User: How does a nanobody grip a surface that mixes oily side chains, acidic ones and strand backbone? The target is a RelE/StbE family addiction module toxin from Roseococcus.

Target sequence: MSGELPVHWSPAALRDLDGVLAYLTAQNPLAAERLVEEILDASDSLATLAHRGKPGRVPGTREMLTDRPYVLVYRVEEGQGVRVLRLWHAAIIR

Starting nanobody: EVQLAESGGGLVEPGGSLRLSCAASGRGSYILWMGWGRQAPGKQRELVATITTAGGTSYVDSVKGRFTISRDNAKNTVYLQMNSLKPEDTAVYYCNAIYLDDGQQLRRSWGQGTQVTVSS

The two are predicted to dock like this:
Amino acid sequence: MSGELPVHWSPAALRDLDGVLAYLTAQNPLAAERLVEEILDASDSLATLAHRGKPGRVPGTREMLTDRPYVLVYRVEEGQGVRVLRLWHAAIIR
Amino acid sequence: EVQLAESGGGLVEPGGSLRLSCAASGRGSYILWMGWGRQAPGKQRELVATITTAGGTSYVDSVKGRFTISRDNAKNTVYLQMNSLKPEDTAVYYCNAIYLDDGQQLRRSWGQGTQVTVSS
Repeated sequence: MSGELPVHWSPAALRDLDGVLAYLTAQNPLAAERLVEEILDASDSLATLAHRGKPGRVPGTREMLTDRPYVLVYRVEEGQGVRVLRLWHAAIIR
Repeated sequence: EVQLAESGGGLVEPGGSLRLSCAASGRGSYILWMGWGRQAPGKQRELVATITTAGGTSYVDSVKGRFTISRDNAKNTVYLQMNSLKPEDTAVYYCNAIYLDDGQQLRRSWGQGTQVTVSS
């Protein structure tokens, strides 16, 4: 029996996404459309592939890269699913 | 399962105006973000204007000062007022939304699109 895990976004991650979308819409609308699809696809993949992310910079987290320089930072919460904690730009020191 | 229905497209002369509407319906109508994208023939779809639940807006530079996005949360409807239209604005305009479904998962919907044609 497969388990797709539920994937939840924290309030902080939703704020990160809002900022990224606003920035990309203003600066690079063609890339913005593709990047939004990549971010959502990566988020959806965590339902079955959360264990494939790399150990994150913050202890207890994992990181999944998109094809662009954005990183989903998430935690697998046993018995509850996957919680996306942040969306970071990989080249920027947070 | 949010469904989006666009209206308001049409043919207009350069310098004219159109107002697009997009009504959202269905379960999971808690909408975090709505926007308009457009796609001209032979080109990739691009985001044009976005609005958050808090009312924050963003626009691509080519439409700033000419287009205004707004939303009516009571009707789950977003609008795009397009003024001073130019031939380069000709495209199919698609409404889109990012929302939380009834399982609290982040989803995206696109509408079917409405044609905007700006020509003499």

Advisor: It has to bury the oily groups while leaving the polar ones with partners or water. Every structure and outcome here comes from computer prediction, not measurement. Numbering runs sequentially along each chain, with no antibody scheme.

User: The binder's Leu106, in CDR3, rests against target Trp9 and Leu40. L106A would impair recognition. True?

Advisor: True, predicted recognition is severely impaired. The mutant has no reliable placement on the target, probably because alanine is too short to fill the space between those hydrophobic residues.

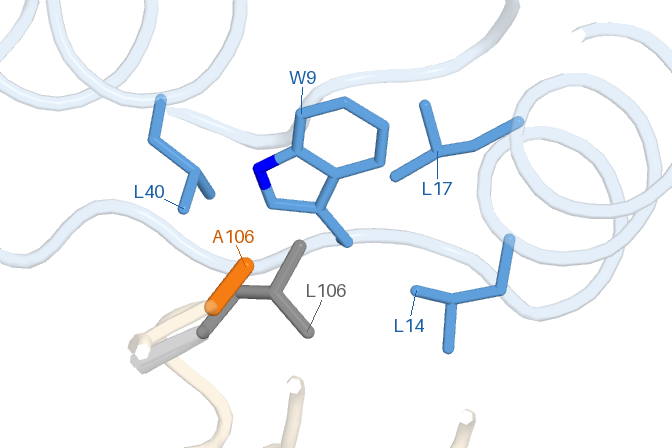
L106A near target Trp9, Leu14, Leu17 and Leu40, with the old side chain gray, the new one orange and target residues blue. Here and below, any dashes link polar atoms that lie close in one sampled model; the discussion ignores those that don't recur across predictions.

User: Next door, Gln105 leans on target Val7. Is binding stronger or weaker with Q105S?

Advisor: Neither; it is predicted to be about equal. Serine only grazes Val7, but binder Gln104 now meets target His8, and binder Arg107 forms a salt bridge with target Asp44, perhaps compensating. The edit is not kept.

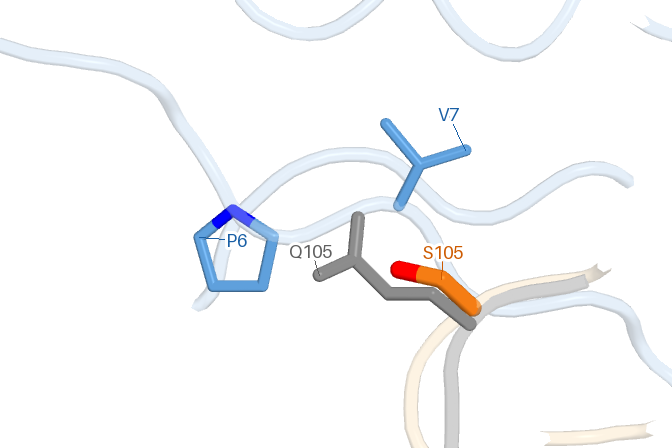
Q105S beside target Pro6 and Val7.

User: Consider T52I, Q104F and R108H together. Thr52 in CDR2 has no steady contact, Gln104 brushes target Val7 and His8, and Arg108 forms salt bridges with target Glu33 and Glu37 while lying against Leu40. Do they raise, lower or preserve binding?

Advisor: They lower predicted binding, and the pose becomes uncertain. Mostly neutral histidine would be a poor partner for the glutamates, though any of the edits could be responsible.

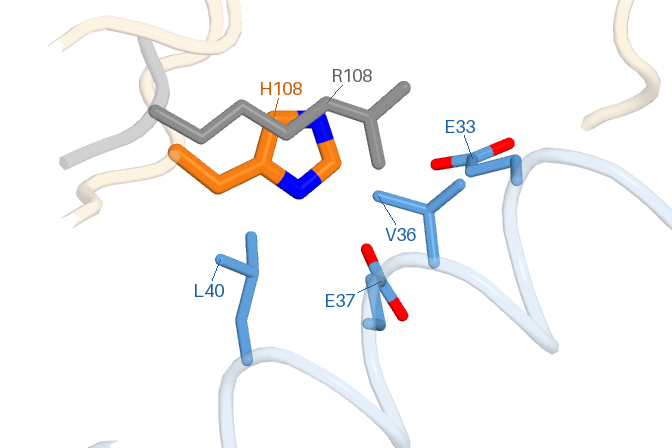
R108H among target Glu33, Val36, Glu37 and Leu40.

User: In CDR2, Thr50 skims target Thr25 and Tyr59 has no stable contact; in CDR3, Ile98 skims target Val36. Do T50D, Y59F and I98N strengthen the hold?

Advisor: No, modelled binding gets weaker, with no dependable pose. Burying a new charge or amide may be costly, but such faint original contacts explain little.

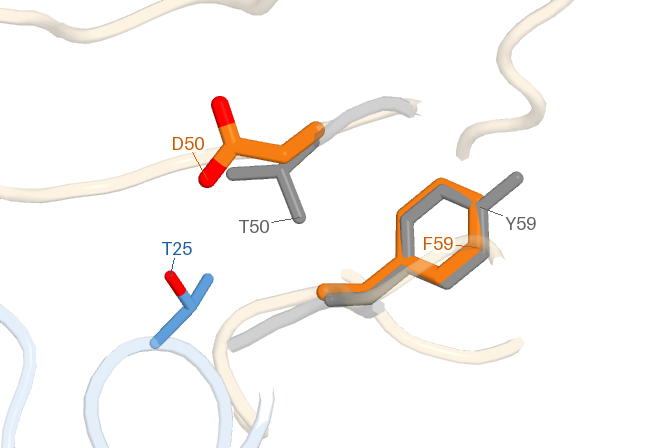
T50D and Y59F with target Thr25, the mutant laid onto the earlier design's pose.

User: Would you expect Q105D, R107Y and R108Y to destabilise the complex? Gln105 meets target Val7, Arg107 just reaches Asp44, and Arg108 pairs with Glu33 and Glu37.

Advisor: Yes, it is predicted to be much less stable, and its arrangement is unclear. Removing two positive charges and adding a negative one plausibly suits this acidic helix badly.

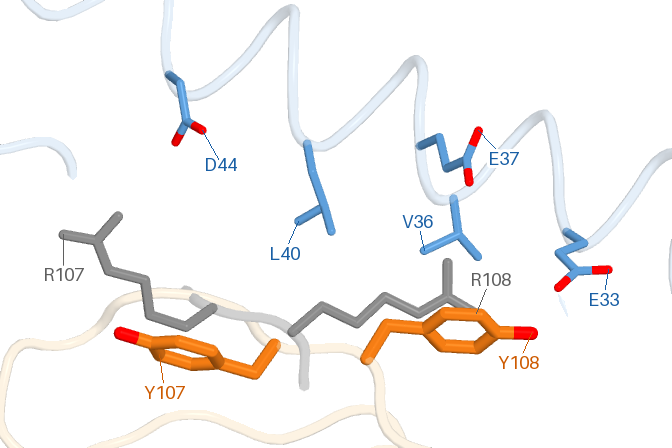
R108Y and R107Y near target Glu33, Glu37, Leu40 and Asp44.

User: Ser58 in CDR2 lightly touches target Thr25. S58T would impair recognition. True?

Advisor: Not true; predicted recognition stays steady. Threonine keeps the hydroxyl and adds a methyl, settling against target Thr25 and Ala26. The extra contact brings no clear benefit, so serine stays.

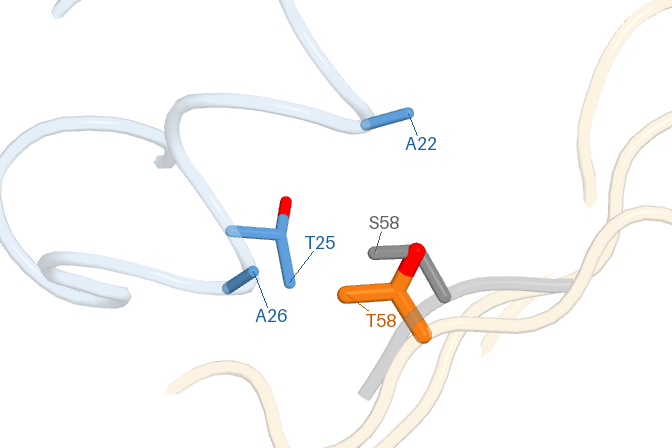
S58T beside target Ala22, Thr25 and Ala26.

User: Trp33 in CDR1 lies against target Leu21, Ile98 grazes Val36, and Arg108 holds the glutamates. Stronger or weaker with W33T, I98M and R108V?

Advisor: Weaker, by prediction, and without a trustworthy pose. Losing the large ring or the positive charge could each matter, but this mutant cannot separate the edits.

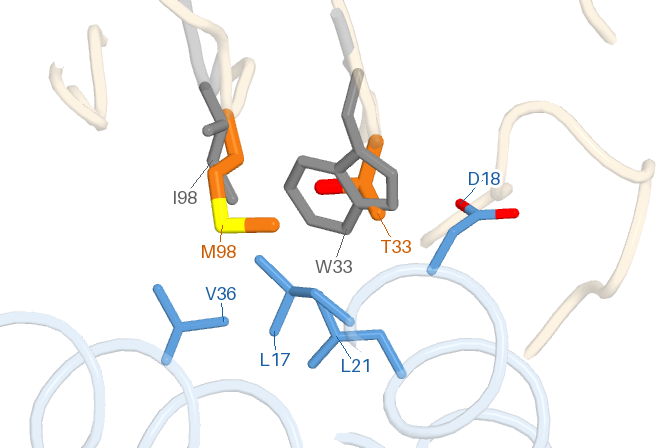
W33T and I98M with target Leu17, Asp18, Leu21 and Val36.

User: Consider R108K alone, changing the residue that contacts target Glu33, Glu37 and Leu40. Does it raise, lower or preserve binding?

Advisor: It preserves predicted binding. Lysine loses Glu33 but keeps the Glu37 salt bridge and the Leu40 contact. A long chain with a positive tip seems sufficient, which fits the setbacks in mutants carrying histidine, tyrosine or valine here. With nothing gained, arginine remains.

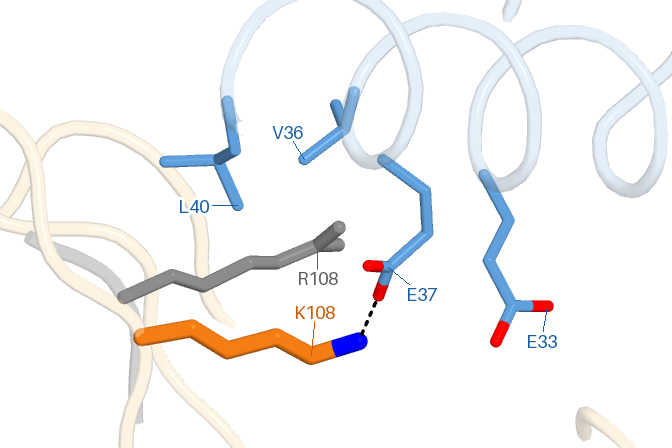
R108K among target Glu33, Val36, Glu37 and Leu40.

User: Back to Ser58, at the edge of target Thr25. Does S58D strengthen the hold?

Advisor: No, computed binding gets weaker, and the mutant finds no convincing position. Since threonine is tolerated, charge is a likelier problem than size: a carboxylate may shed water here without finding a partner.

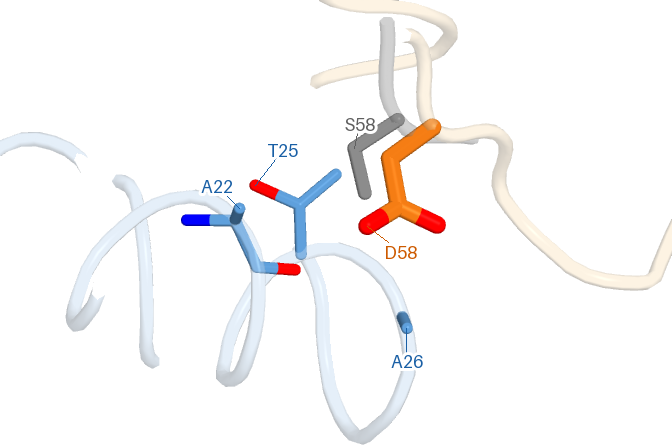
S58D beside target Ala22, Thr25 and Ala26.

User: Thr52 has no steady contact with the target. Would you expect T52V to destabilise the complex?

Advisor: No, it is predicted to be stabilised. Valine nestles against target Leu21, Ala22 and Thr25. Binder Tyr30 also gains contact with target Leu14 and a hydrogen bond to Asp18, while framework Leu47 reaches target Pro29. Swapping a hydroxyl for a methyl probably lets this largely nonpolar patch close up. The earlier isoleucine came with other edits, so it says little about size limits. T52V joins the best design so far.

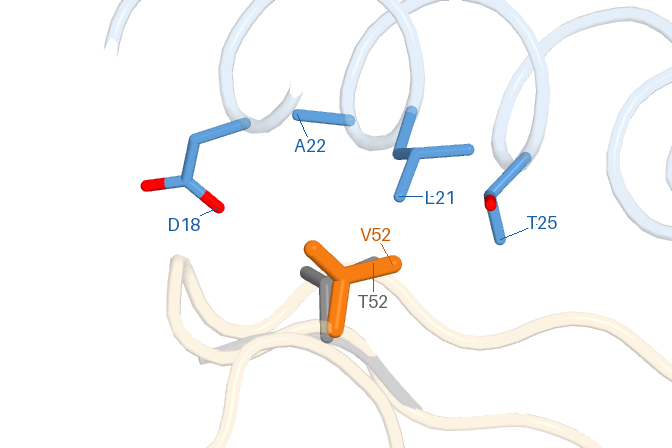
T52V with target Asp18, Leu21, Ala22 and Thr25, the old binder laid onto the new pose.

User: In that design, Gln105 hydrogen-bonds to the backbone of target Val7. Q105I would impair recognition. True?

Advisor: True, and the predicted loss is large, leaving no reliable pose. Isoleucine's side chain cannot hydrogen-bond, and its branching may crowd the strand. Serine, tolerated in the starting design, is small and polar.

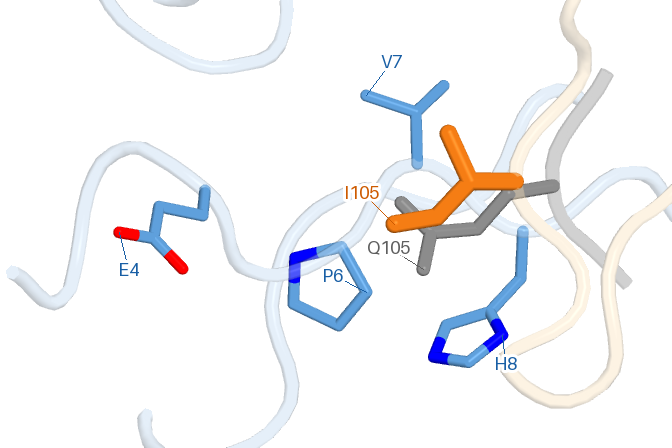
Q105I near target Glu4, Pro6, Val7 and His8.

User: Trp33 now rests on target Glu33, Gln105 bonds to Val7, and Leu106 sits among Trp9, Leu17 and Leu40. Stronger or weaker with W33S, Q105S and L106I?

Advisor: Far weaker in the prediction, with the placement unresolved. Q105S alone was harmless before T52V, so suspicion falls more on the lost ring or the reshaped residue 106, though neither is isolated.

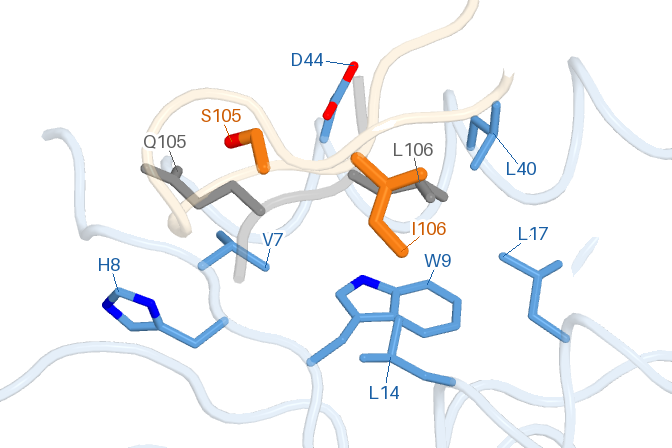
L106I and Q105S near target Val7, Trp9, Leu17 and Leu40.

User: Consider G103S in CDR3, where the glycine makes a backbone hydrogen bond to target His8. Does it raise, lower or preserve binding?

Advisor: It preserves modelled binding. The bond survives, presumably because it needs no side chain, and binder Ile98 picks up target Leu40. The edit is not carried forward.

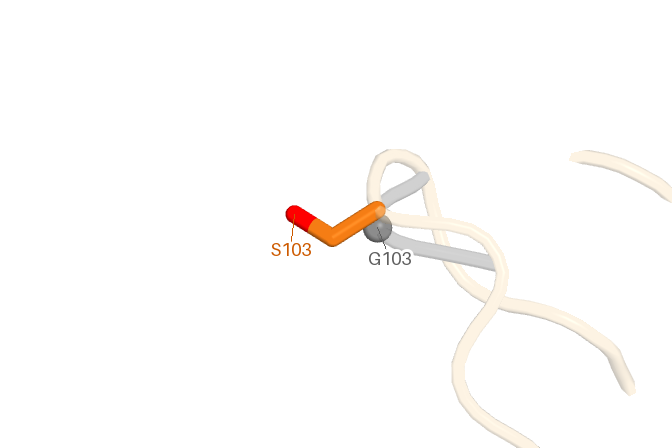
G103S, with no target residue close enough to be drawn.

User: In CDR2, Thr53 has no steady contact and Thr57 brushes target Thr25. Gln104 lies against target His8 and pairs backbone to backbone with Trp9. Do T53S, T57A and Q104N strengthen the hold?

Advisor: Yes, they strengthen predicted binding. Ser53 hydrogen-bonds to target Asp18, Ala57 has no lasting contact, and Asn104 gives up His8 but keeps the Trp9 pairing. Binder Ser58 also bonds to the backbone of target Thr25, while binder Leu47 and Leu100 meet target Leu30 and Leu14, respectively. Smaller side chains may allow closer seating, but no single edit can be credited. All three enter the best design so far.

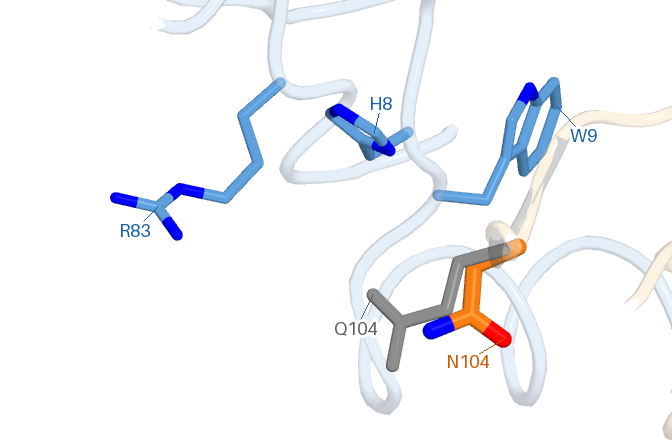
Q104N with target His8, Trp9 and Arg83.

User: Arg107 only skims target Leu40 and Asp44. Would you expect R107W to destabilise the complex?

Advisor: Yes, it is predicted to be less stable. Tryptophan merely grazes Leu40, while binder Tyr30 and Leu32 lose their packing against target Leu14, and Leu47 loses Leu30. The bulky ring may shift the binder, or the charge near Asp44 may be missed; either fits the earlier tyrosine-containing mutant.

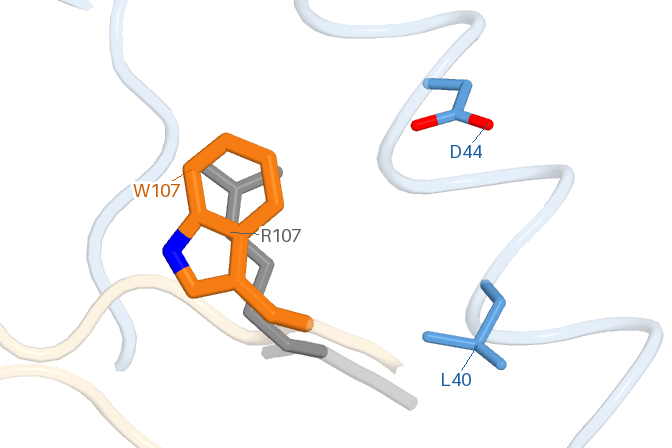
R107W beside target Leu40 and Asp44.

User: Trp33 covers target Ala32, Glu33 and Val36. Leu100 in CDR3 touches target Trp9 and Leu14, and Leu106 touches Trp9, Leu17 and Leu40. W33F, L100M and L106W would impair recognition. True?

Advisor: True, predicted recognition drops sharply. Phe33 keeps only Glu33 and Met100 only Trp9, although Trp106 adds Leu14. Binder Leu32 trades target Leu14 for Leu21, and binder Val52 and Ser58 lose contacts with target Thr25. An oversized residue 106 might lever the binder out of place, but the smaller ring at 33 or the methionine could also be responsible.

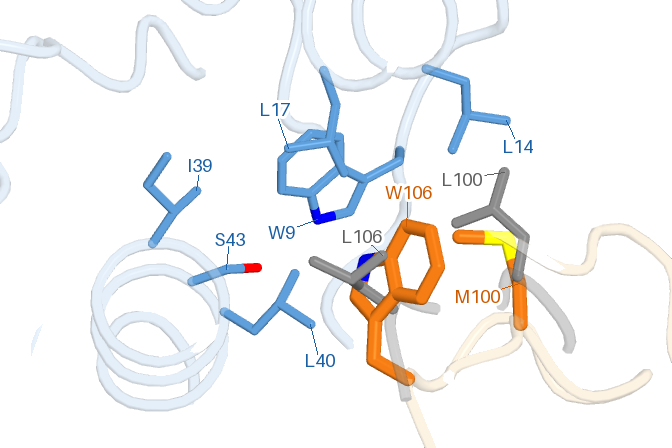
L106W and L100M among target Trp9, Leu14, Leu17 and Leu40.

User: Ile98 now presses against target Val36. Stronger or weaker with I98V?

Advisor: Stronger, as modelled. Valine only just reaches Val36, while binder Trp33 gains a hydrogen bond to target Thr25. Removing one carbon while staying branched and nonpolar may give the tryptophan room to settle. The edit is kept.

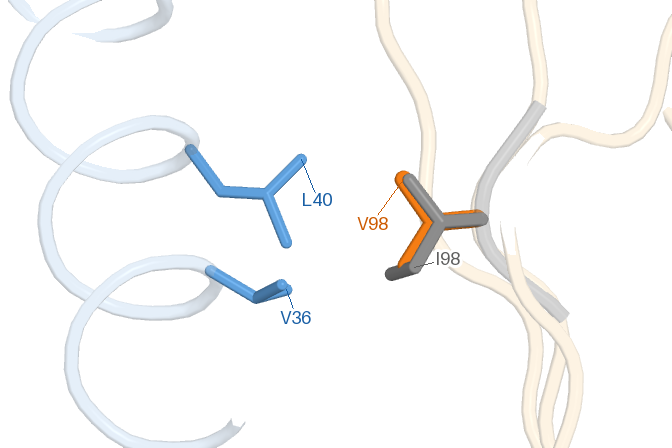
I98V near target Val36 and Leu40.

User: Which design is best overall, and what does this target want?

Advisor: The best carries T52V, T53S, T57A, I98V and Q104N. It is predicted to bind far better than the start, with moderate confidence in the interface.

Final sequence: EVQLAESGGGLVEPGGSLRLSCAASGRGSYILWMGWGRQAPGKQRELVATIVSAGGASYVDSVKGRFTISRDNAKNTVYLQMNSLKPEDTAVYYCNAVYLDDGNQLRRSWGQGTQVTVSS

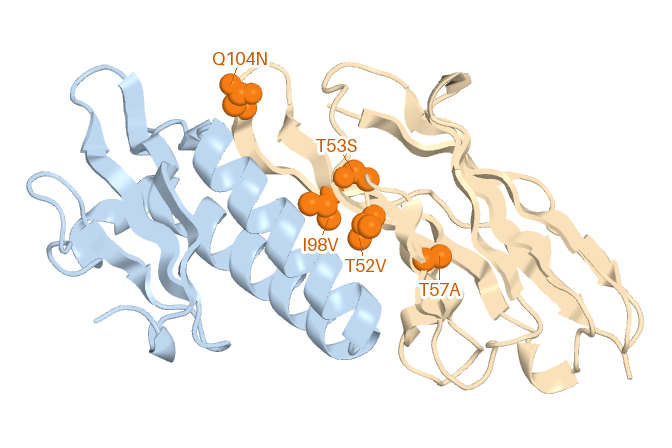
The whole final complex, with the target pale blue, the binder pale orange and side chains that differ from the start as orange spheres.

The predictions favor closely fitted hydrophobic side chains: Leu106 against target Trp9, Leu17 and Leu40, Val52 against Ala22 and Thr25, and a compact Val98 near Val36. Binder Trp33 spans target Leu21, Ala32, Glu33 and Val36, and every mutant replacing it fares worse, though always alongside other edits. Binder Tyr30, Leu32 and Leu100 cover target Leu14.

Around these, they favor a long, positive residue 108 facing target Glu37, hydroxyls at binder 30 and 53 for target Asp18, and a small neutral residue 58 by target Thr25. Binder residues 103 to 105 follow the target strand from Val7 to Trp9 through hydrogen bonds involving backbone, with a neutral polar side chain preferred at 105.

They argue against shrinking Leu106 to alanine, removing the charge at 108, or placing aspartate at 58, isoleucine at 105 or tryptophan at 107. Added bulk earns little here, while the favored edits keep side chains the same size or trim them slightly.